The binder covered a surface of a phosphoesterase from Fervidicoccus fontis where the C-terminal β-strand lay beside a helix from near the N-terminus. The strand offered backbone groups for pairing and a mix of charged and hydrophobic side chains, while the helix presented a partly nonpolar face.

Target sequence: MKIGIISDTHDNMKNISMFLEIMKSHEVELLIHLGDFSSPFAFKSIFSSYQNRGYAVFGNNDGDRVVLTKMAMRMGIEVAESVNPVSIGGRRFFLMHGFGSPELTSEIAEAVARSGKYDYVLFGHTHSLRISQMERALLINPGEASGALTQKATAVILEIPENRVEVVEL

Starting minibinder, 86 residues: MRRLLALFERLRRIVIEANPDGNILGISEAYDDDDGVRFTVYVRDDAVVEEVARRLREEGIEFRGRVRRRRNFLAFVILAPLRAAR

Modelled complex:
């Protein structure tokens, strides 16, 4: 099963479009967005081809949460405000955007990964690409899809149960 | 892992140098089952593929190449074994 993982899109519609085309060319079956869309238009564009096959959390820059939540419900996207523990393909996923500083966010993600409760811990917010095999969990930050902060626009394709990771950079 | 990262950086450099005019839409990097790398270049046309392939050969990099045609781009998939990084 191939899963697309994207975060921190910040209304960069050109990058969203290109990442989705690449993910479709890899036959990505399910899409996860880790927050900071920011607009309902971006949300719709991201999930339009993944209705009923998507998961999300909100980020600190997602201001239209009522509209986003109603849109997610219409599109069959499972969304949560801050954290979203979900089961996908018989695997335990922990989804979060992040909290406070990048350092604190990374510390929280690492602590969750060490808990032994999850197979995959996915987070955003830091805008920094990270793929780390912890003892019990694969820790993934797909980086920022917008590329605005780091000048490096990235997303990730994860294949489960094989744990093959492909990093896409624009 | 260090050798894999060095191979990725070498491949990235060759691709950037092959197309200074920005006809490369993106790249992707993945490990292969044979302790090798899969490096994919997303491009608009075949001319970039030919130039990347030519430069890879000039650098003496062992690889297998495949072009996958998509609606809006070409994907040039480069499989390079880890022994090329040893």
């Amino acid at each position: 099963m191939k899963i697309g993982i994207i975060s921190d899109t910040h209304d960069n519609m050109k990058n969203i479009s290109m990442f989705l085309e690449i993910m479709k060319s890899h036959e990505v079956e399910l899409l996860i967005h880790l927050g900071d869309f920011s607009s309902p238009f971006a949300f719709k564009s991201i999930f339009s081809s993944y209705q009923n096959r998507g998961y999300a959390v909100f980020g600190n820059n997602d201001g239209d949460r009522v509209v986003l939540t109603k849109m997610a419900m219409r599109m069959g996207i499972e969304v949560a405000e801050s954290v979203n523990p979900v089961s996908i393909g018989g695997r335990r996923f922990f989804l979060m955007h992040g909290f406070g500083s990048p350092e604190l966010t990374s510390e929280i993600a690492e602590a969750v990964a060490r808990s032994g409760k999850y197979d995959y811990v996915l987070f955003g917010h830091t805008h920094s690409l990270r793929i780390s095999q912890m003892e019990r969990a694969l820790l993934i930050n797909p980086g920022e899809a917008s590329g605005a902060l780091t000048q490096k626009a990235t997303a990730v394709i994860l294949e489960i149960p094989e744990n093959r990771v492909e990093v896409v950079e624009l | 892992m260090r050798r894999l990262l060095a191979l990725f950086e070498r491949l990235r450099r060759i691709v950037i140098e092959a197309n200074p005019d920005g006809n490369i839409l993106g790249i992707s990097e993945a490990y292969d089952d044979d302790d090798g790398v899969r490096f994919t270049v997303y491009v608009r046309d075949d001319a970039v593929v030919e130039e990347v392939a030519r430069r890879l050969r000039e650098e003496g990099i062992e690889f297998r190449g495949r072009v996958r045609r998509r609606r809006n781009f070409l994907a040039f998939v480069i499989l390079a074994p880890l022994r090329a990084a040893r």

All structures and effects on binding described here were predicted by computation, and none was measured in a laboratory.

In the starting model, the binder's first strand paired with the target strand through backbone hydrogen bonds from Ile27 to target Glu169 and from Glu29 to target Val167. Binder Arg12, Asp33 and Arg38 formed salt bridges with target Glu169, Arg164 and Glu166, respectively. Binder Leu25, Tyr42, Arg70, Asn72 and Phe73 met the target helix. In each round, mutations were made in the best binder so far, called the parent sequence, and judged against it.

In round 1, Gly26Leu/Ala30Asn was expected to hurt binding severely. Both positions lay in the binder's first strand, where Gly26 had grazed target Glu169 and Leu170, and Ala30 had rested against target Glu166. The variant could not be placed reliably on the target. Leucine may have demanded room or a backbone shape that was unavailable, although its effect could not be separated from that of asparagine.

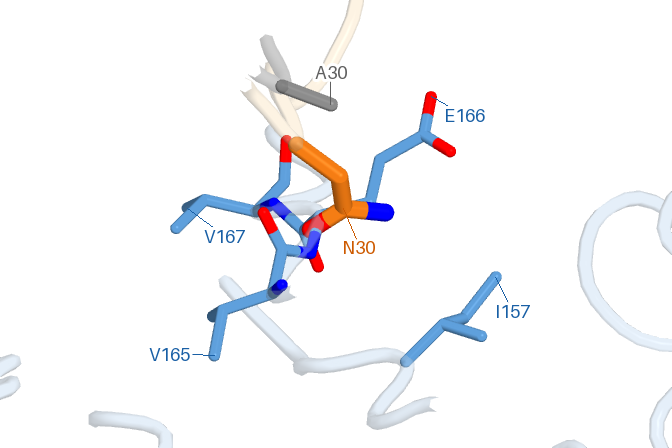
Ala30Asn, with the old side chain in gray, the new one in orange, and target Ile157, Val165, Glu166 and Val167 in blue. Throughout, dashed lines are the polar contacts of just the one model drawn; the description keeps to bonds found in a majority of the models.

Round 2 introduced Arg12Tyr/Asn72Lys, which was expected to hurt greatly. Arg12, in the binder's first helix, had paired with target Glu169, and the binder loop residue Asn72 had hydrogen-bonded to target Glu21. No dependable complex emerged. Tyrosine lacks the charge needed for the salt bridge, a plausible cause, but lysine may also have fitted poorly in the loop.

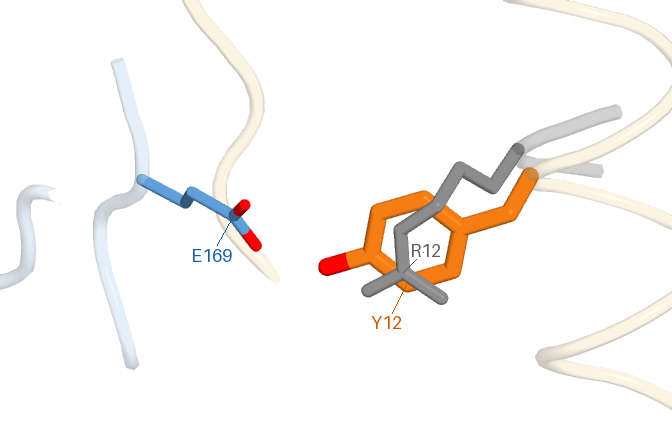
Arg12Tyr beside target Glu169.

Gly26Pro/Tyr42Glu, in round 3, was expected to hurt by a wide margin, and its position on the target was uncertain. From the binder's second strand, Tyr42 had lain against target Ile22 and hydrogen-bonded to target His26. Glutamate offered no ring for that packing, while proline, with its constrained backbone, could have distorted the first strand just before the pairing at binder Ile27.

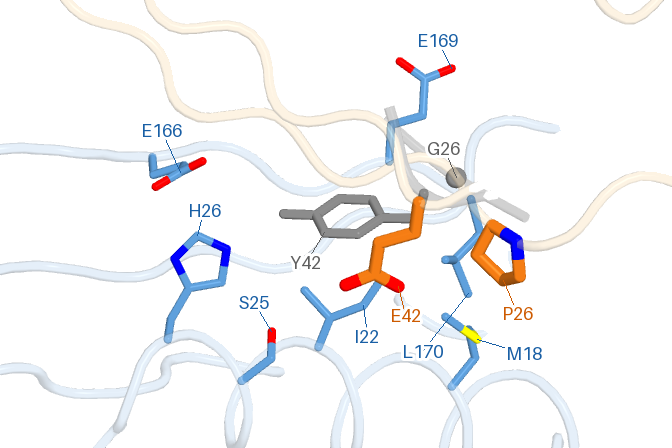
Tyr42Glu and Gly26Pro with target Met18, Ile22, His26, Glu169 and Leu170.

The single mutation Glu29Asp followed in round 4 and was expected to hurt badly. Binder Glu29 had held target Val167 through its backbone, yet shortening the side chain left no credible binding arrangement. The contacts did not explain this. Because the charge was unchanged, aspartate's low preference for β-strands was one possible reason.

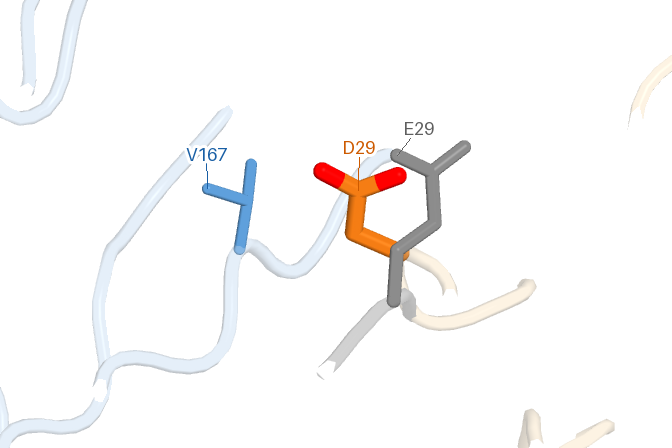
Glu29Asp next to target Val167.

For Asp33Gln/Phe73Asn in round 5, the expected harm was large. Binder Phe73 had reached from a loop across target Met18, Glu21, Ile22 and Ser25, and binder Asp33 had paired with target Arg164. The variant had no well-defined placement. A small polar asparagine probably could not cover the helix as the ring had, and neutral glutamine could not preserve a salt bridge.

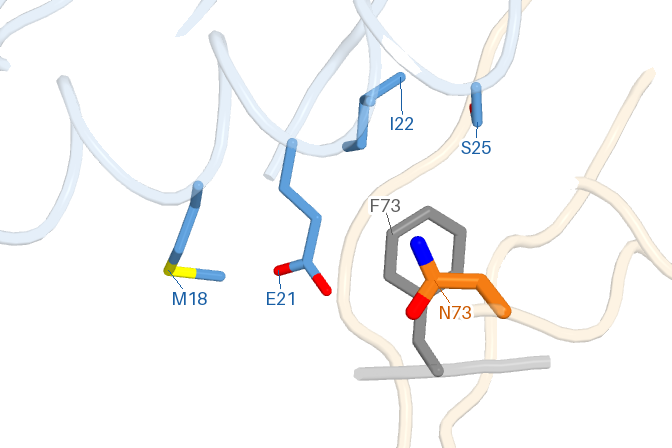
Phe73Asn among target Met18, Glu21, Ile22 and Ser25.

Round 6 tested Leu25Phe/Ser28Gln, a pair expected to hurt substantially. In the binder's first strand, Leu25 had touched target Met18, while Ser28 had hydrogen-bonded to target Glu166 and fitted against target Val168. Both replacements were larger, so crowding may explain why no reliable complex was obtained.

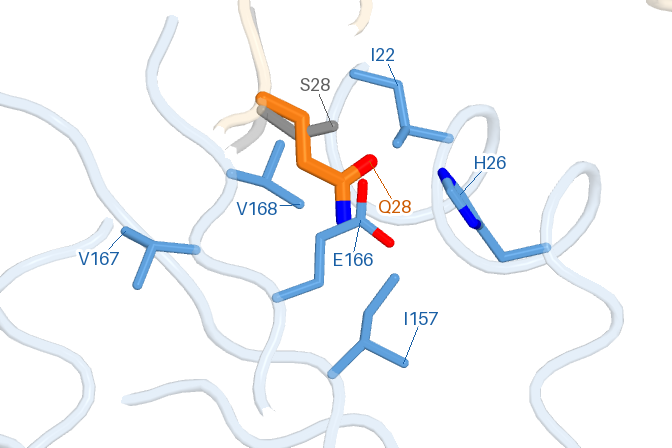
Ser28Gln with target Ile22, His26, Glu166 and Val168.

In round 7, Asp33Glu/Phe73Gln was expected to hurt strongly, with no trustworthy bound structure. Unlike round 5, this variant kept a negative charge at the position facing target Arg164. Both variants had exchanged the ring on the target helix for a polar amide, which pointed toward binder Phe73 as important, although it was never mutated alone.

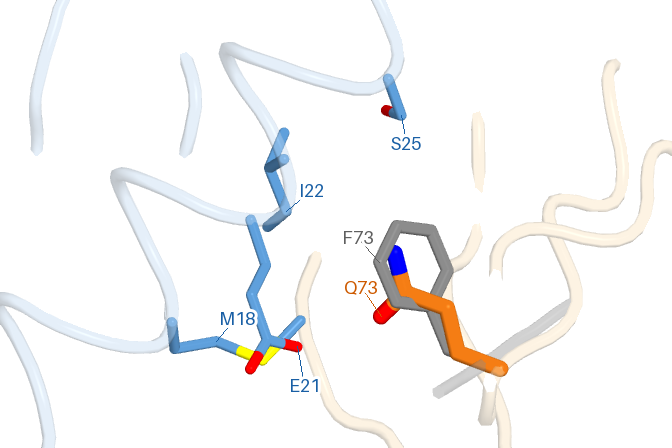
Phe73Gln and target Met18, Glu21, Ile22 and Ser25.

Ser28Ile/Glu29Met, examined in round 8, was expected to do serious harm. Isoleucine removed the hydroxyl that had bonded to target Glu166 and added branched bulk near target Val168, whereas methionine could in principle retain the backbone pairing with target Val167. The variant's placement was too uncertain to confirm either point. The starting design remained the parent sequence.

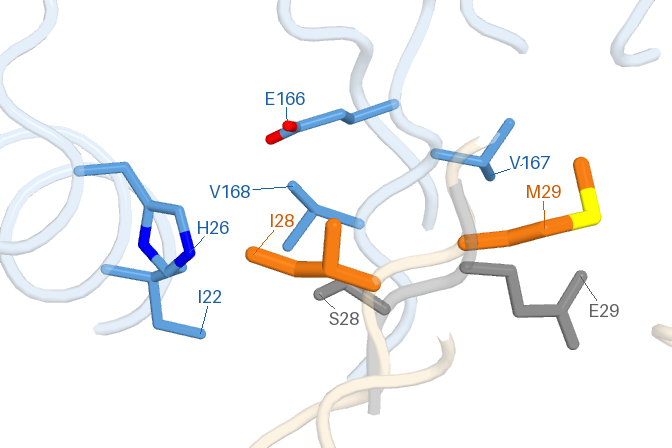
Ser28Ile and Glu29Met with target Ile22, His26, Glu166, Val167 and Val168.

Round 9 tested Glu29Met/Arg38Glu, which was expected to help and became the parent sequence. Binder Met29 kept the backbone bond to target Val167. The charge reversal in the second strand changed partners: Arg38 had paired with target Glu166, whereas Glu38 paired with target Arg164, which lost its bridge to binder Asp33. The gain came despite like charges lying close together, binder Glu38 near target Glu166 and binder Arg12 near target Lys152. Neither mutation could be credited alone, but the tolerance of methionine suggested that Ser28Ile had been the main problem in round 8.

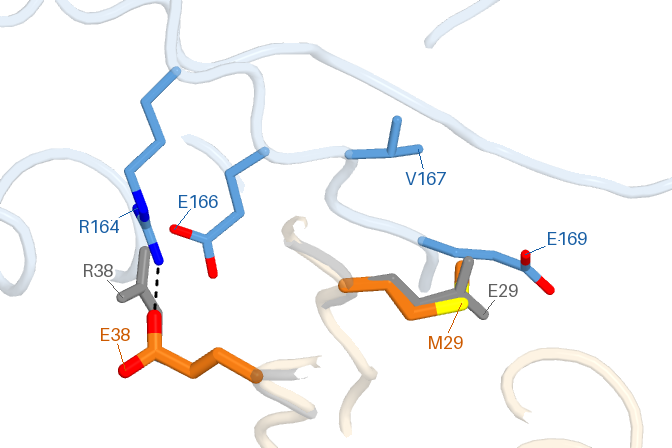
Glu29Met and Arg38Glu opposite target Arg164, Glu166, Val167 and Glu169.

Ala30Tyr/Tyr31Gln was expected to hurt in round 10 and was not retained. Tyrosine at binder position 30 reached target Arg164 as well as Glu166. In the adjoining loop, however, binder Tyr31 had brushed target Arg164 and Val165, and glutamine made no consistent contact. Either excess bulk at position 30 or loss of the ring at position 31 could have outweighed the added packing.

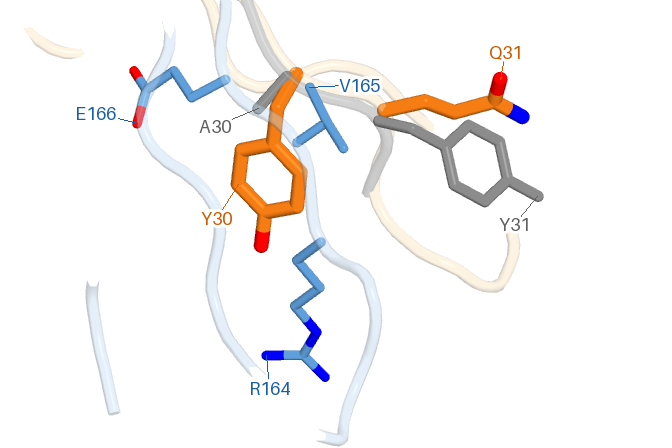
Ala30Tyr and Tyr31Gln along target Arg164, Val165 and Glu166.

With Ala30Met alone, in round 11, binding was expected to stay about the same. Methionine lay against target Arg164 and Glu166, and binder Tyr31 gained packing and a backbone hydrogen bond with target Val165. Meanwhile, the salt bridge from binder Glu38 to target Arg164 disappeared. These changes may have cancelled out, and the parent sequence kept alanine.

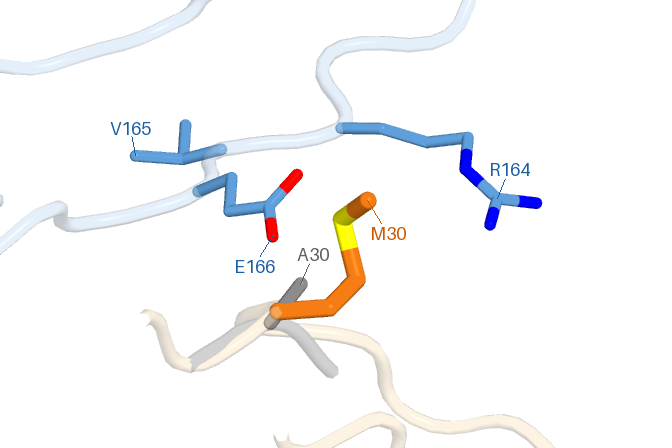
Ala30Met near target Arg164, Val165 and Glu166.

Arg70Lys, in round 12, was expected neither to help nor to hurt appreciably. Either side chain in this binder loop rested against target Ser25 and carried a positive charge, consistent with an even exchange. The parent sequence was unchanged.

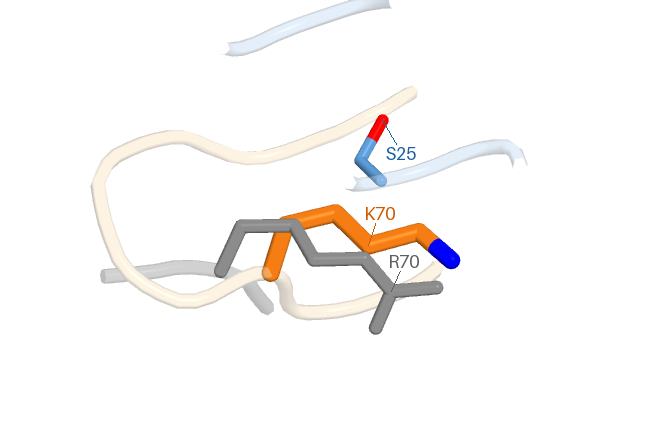
Arg70Lys beside target Ser25.

Round 13 introduced Ala30Val, which was expected to help and was carried forward. Valine extended alanine's contact with target Glu166 to target Arg164. Binder Tyr31 also formed a backbone hydrogen bond with target Val165 and settled against target Ile131 and Val167. In contrast to methionine, valine left the salt bridge of binder Glu38 intact. A compact, β-branched residue well suited to strands may have steadied the end of the pairing without disturbing its neighbours.

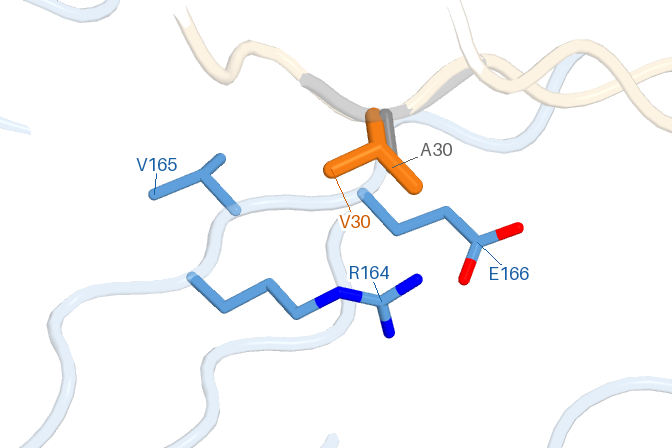
Ala30Val with target Arg164, Val165 and Glu166.

In round 14, Ser28Tyr/Tyr31Val was expected to hurt severely, and no convincing complex was found. The binder lost the small serine facing target Glu166 and Val168, together with the ring covering target Ile131 and Val167. Every larger replacement for binder Ser28 had fared poorly, suggesting limited space, though each had come with a second mutation. Neither change was kept.

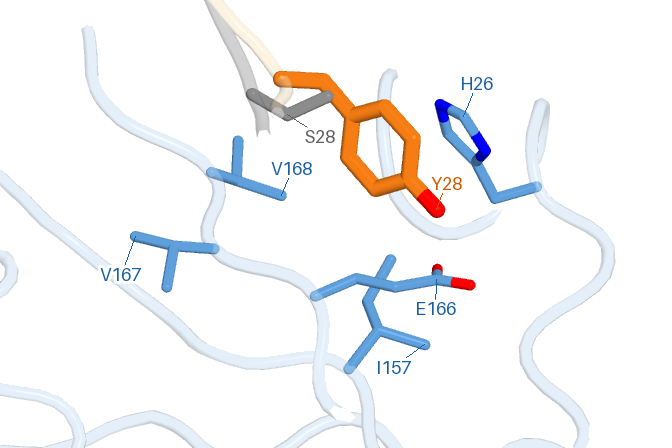
Ser28Tyr among target His26, Ile157, Glu166, Val167 and Val168.

Ile16Arg/Glu59Asn, in round 15, was expected to help, and both mutations entered the parent sequence. Neither original residue had made a lasting contact with the target. From the binder's first helix, Arg16 now formed a salt bridge with target Glu169 and a hydrogen bond to the backbone of target Leu170, while Asn59 in the second helix still made none. The long, positive side chain suited this acidic end of the target and was the likelier contributor, but it was not tested separately.

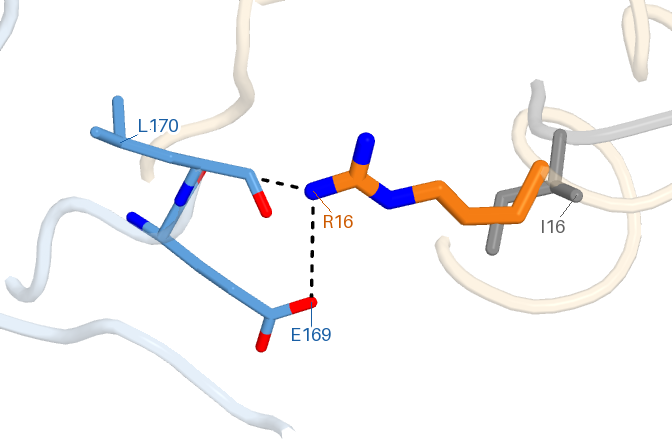
Ile16Arg with target Glu169 and Leu170.

Round 16 combined Leu5Met/Tyr31Phe/Arg70Lys, a set that was expected to help and was adopted. Binder Met5 reached target Leu129, where leucine had made no stable contact. Binder Phe31 retained the packing against target Ile131 and Val167 and the backbone bond to target Val165, though it no longer packed against that residue. Binder Lys70 stayed against target Ser25 but lacked the hydrogen bond to its backbone that arginine had made in this parent sequence.

Elsewhere, binder Met1, Phe8 and Arg12 gained contacts with target Ile131, Val167 and Lys152, respectively. Closer, largely hydrophobic engagement of the first helix thus offered an explanation, although the share of each mutation was unresolved.

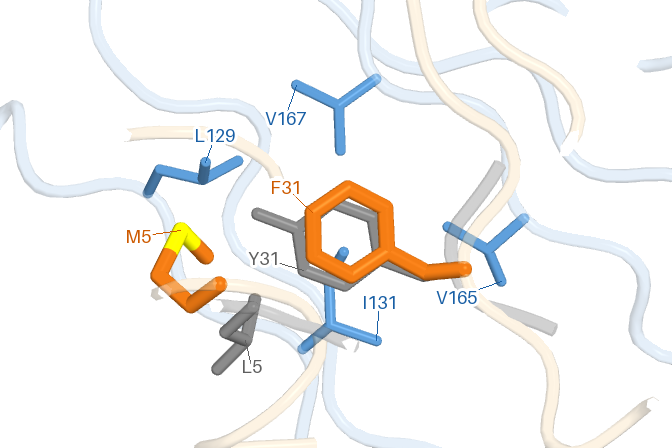
Tyr31Phe and Leu5Met with target Leu129, Ile131, Val165 and Val167.

Arg16Gln/Met29Gln was expected to hurt in round 17, so the parent sequence stood. Binder Gln16 only skimmed target Glu169, losing both the salt bridge and the bond to target Leu170. Binder Gln29 preserved the backbone pairing with target Val167, but the hydrophobic contacts of binder Met1, Met5 and Phe8 were lost. Arginine may have anchored the first helix, and methionine may have supported its packing better than a polar residue did.

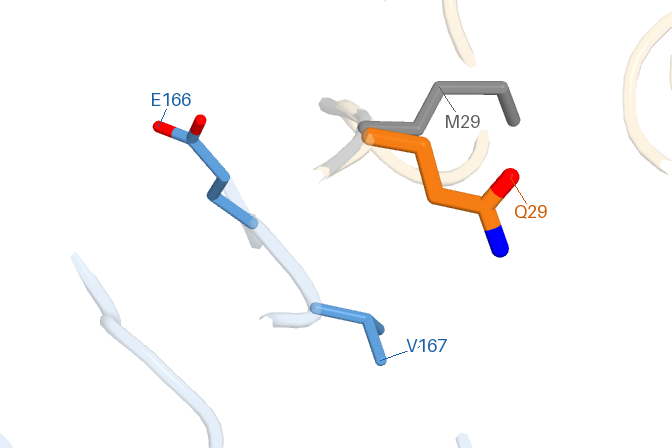
Met29Gln next to target Glu166 and Val167.

In round 18, Leu11Phe/Asn19Asp was expected to help and was retained. Neither position, in the binder's first helix and the following loop, contacted the target consistently before or after mutation. Binder Phe8 gained contact with target Glu169, and binder Glu38 no longer lay close to the like charge of target Glu166. The effect was presumably indirect, and the contacts did not reveal how it arose.

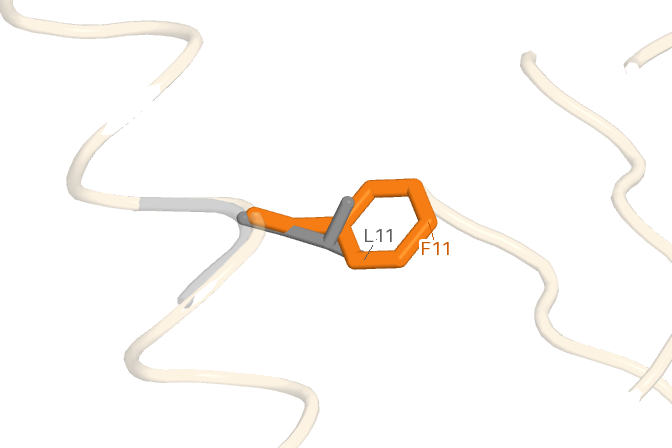
Leu11Phe, with no target residue near enough to be drawn.

The design from round 18 was the best overall and was predicted to bind far better than the starting design. It carried Leu5Met/Leu11Phe/Ile16Arg/Asn19Asp/Glu29Met/Ala30Val/Tyr31Phe/Arg38Glu/Glu59Asn/Arg70Lys.

Final sequence: MRRLMALFERFRRIVREADPDGNILGISMVFDDDDGVEFTVYVRDDAVVEEVARRLRENGIEFRGRVRRKRNFLAFVILAPLRAAR

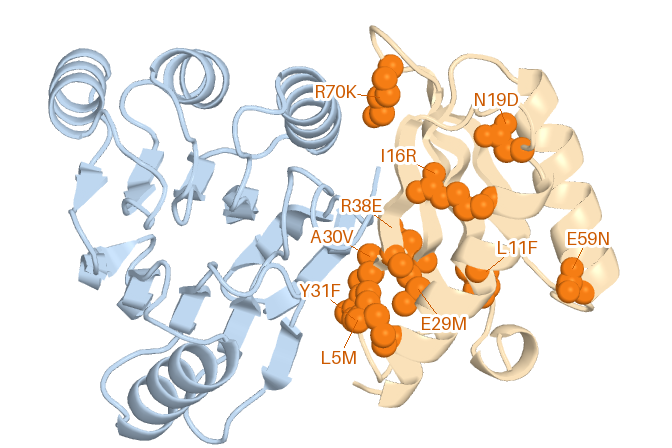
The whole final complex, with the target in pale blue, the binder in pale orange, and side chains that differ from the start as orange spheres.

Taken together, the predictions favored a binder that paired with the target's terminal strand, with backbone bonds from binder positions 27, 29 and 31 to target Glu169, Val167 and Val165. Along that binder segment they favored a small hydrogen-bonding serine at 28, methionine at 29, compact valine at 30 and an aromatic ring at 31. Complementary charges flanked the pairing, with binder Arg12 and Arg16 at target Glu169 and binder Glu38 at target Arg164. Hydrophobic packing completed the modelled interface: binder Leu25, Tyr42 and Phe73 covered the target helix around Met18 and Ile22, while binder Met1, Met5, Phe8 and Phe31 covered target Leu129, Ile131 and Val167.

The most direct prediction of what to avoid concerned aspartate at binder position 29. With less certainty, because the mutations came in pairs, the predictions also disfavored replacing binder Gly26, enlarging binder Ser28, removing the positive charge at binder position 12 or 16, and exchanging the rings at binder positions 31, 42 and 73 for smaller or polar side chains.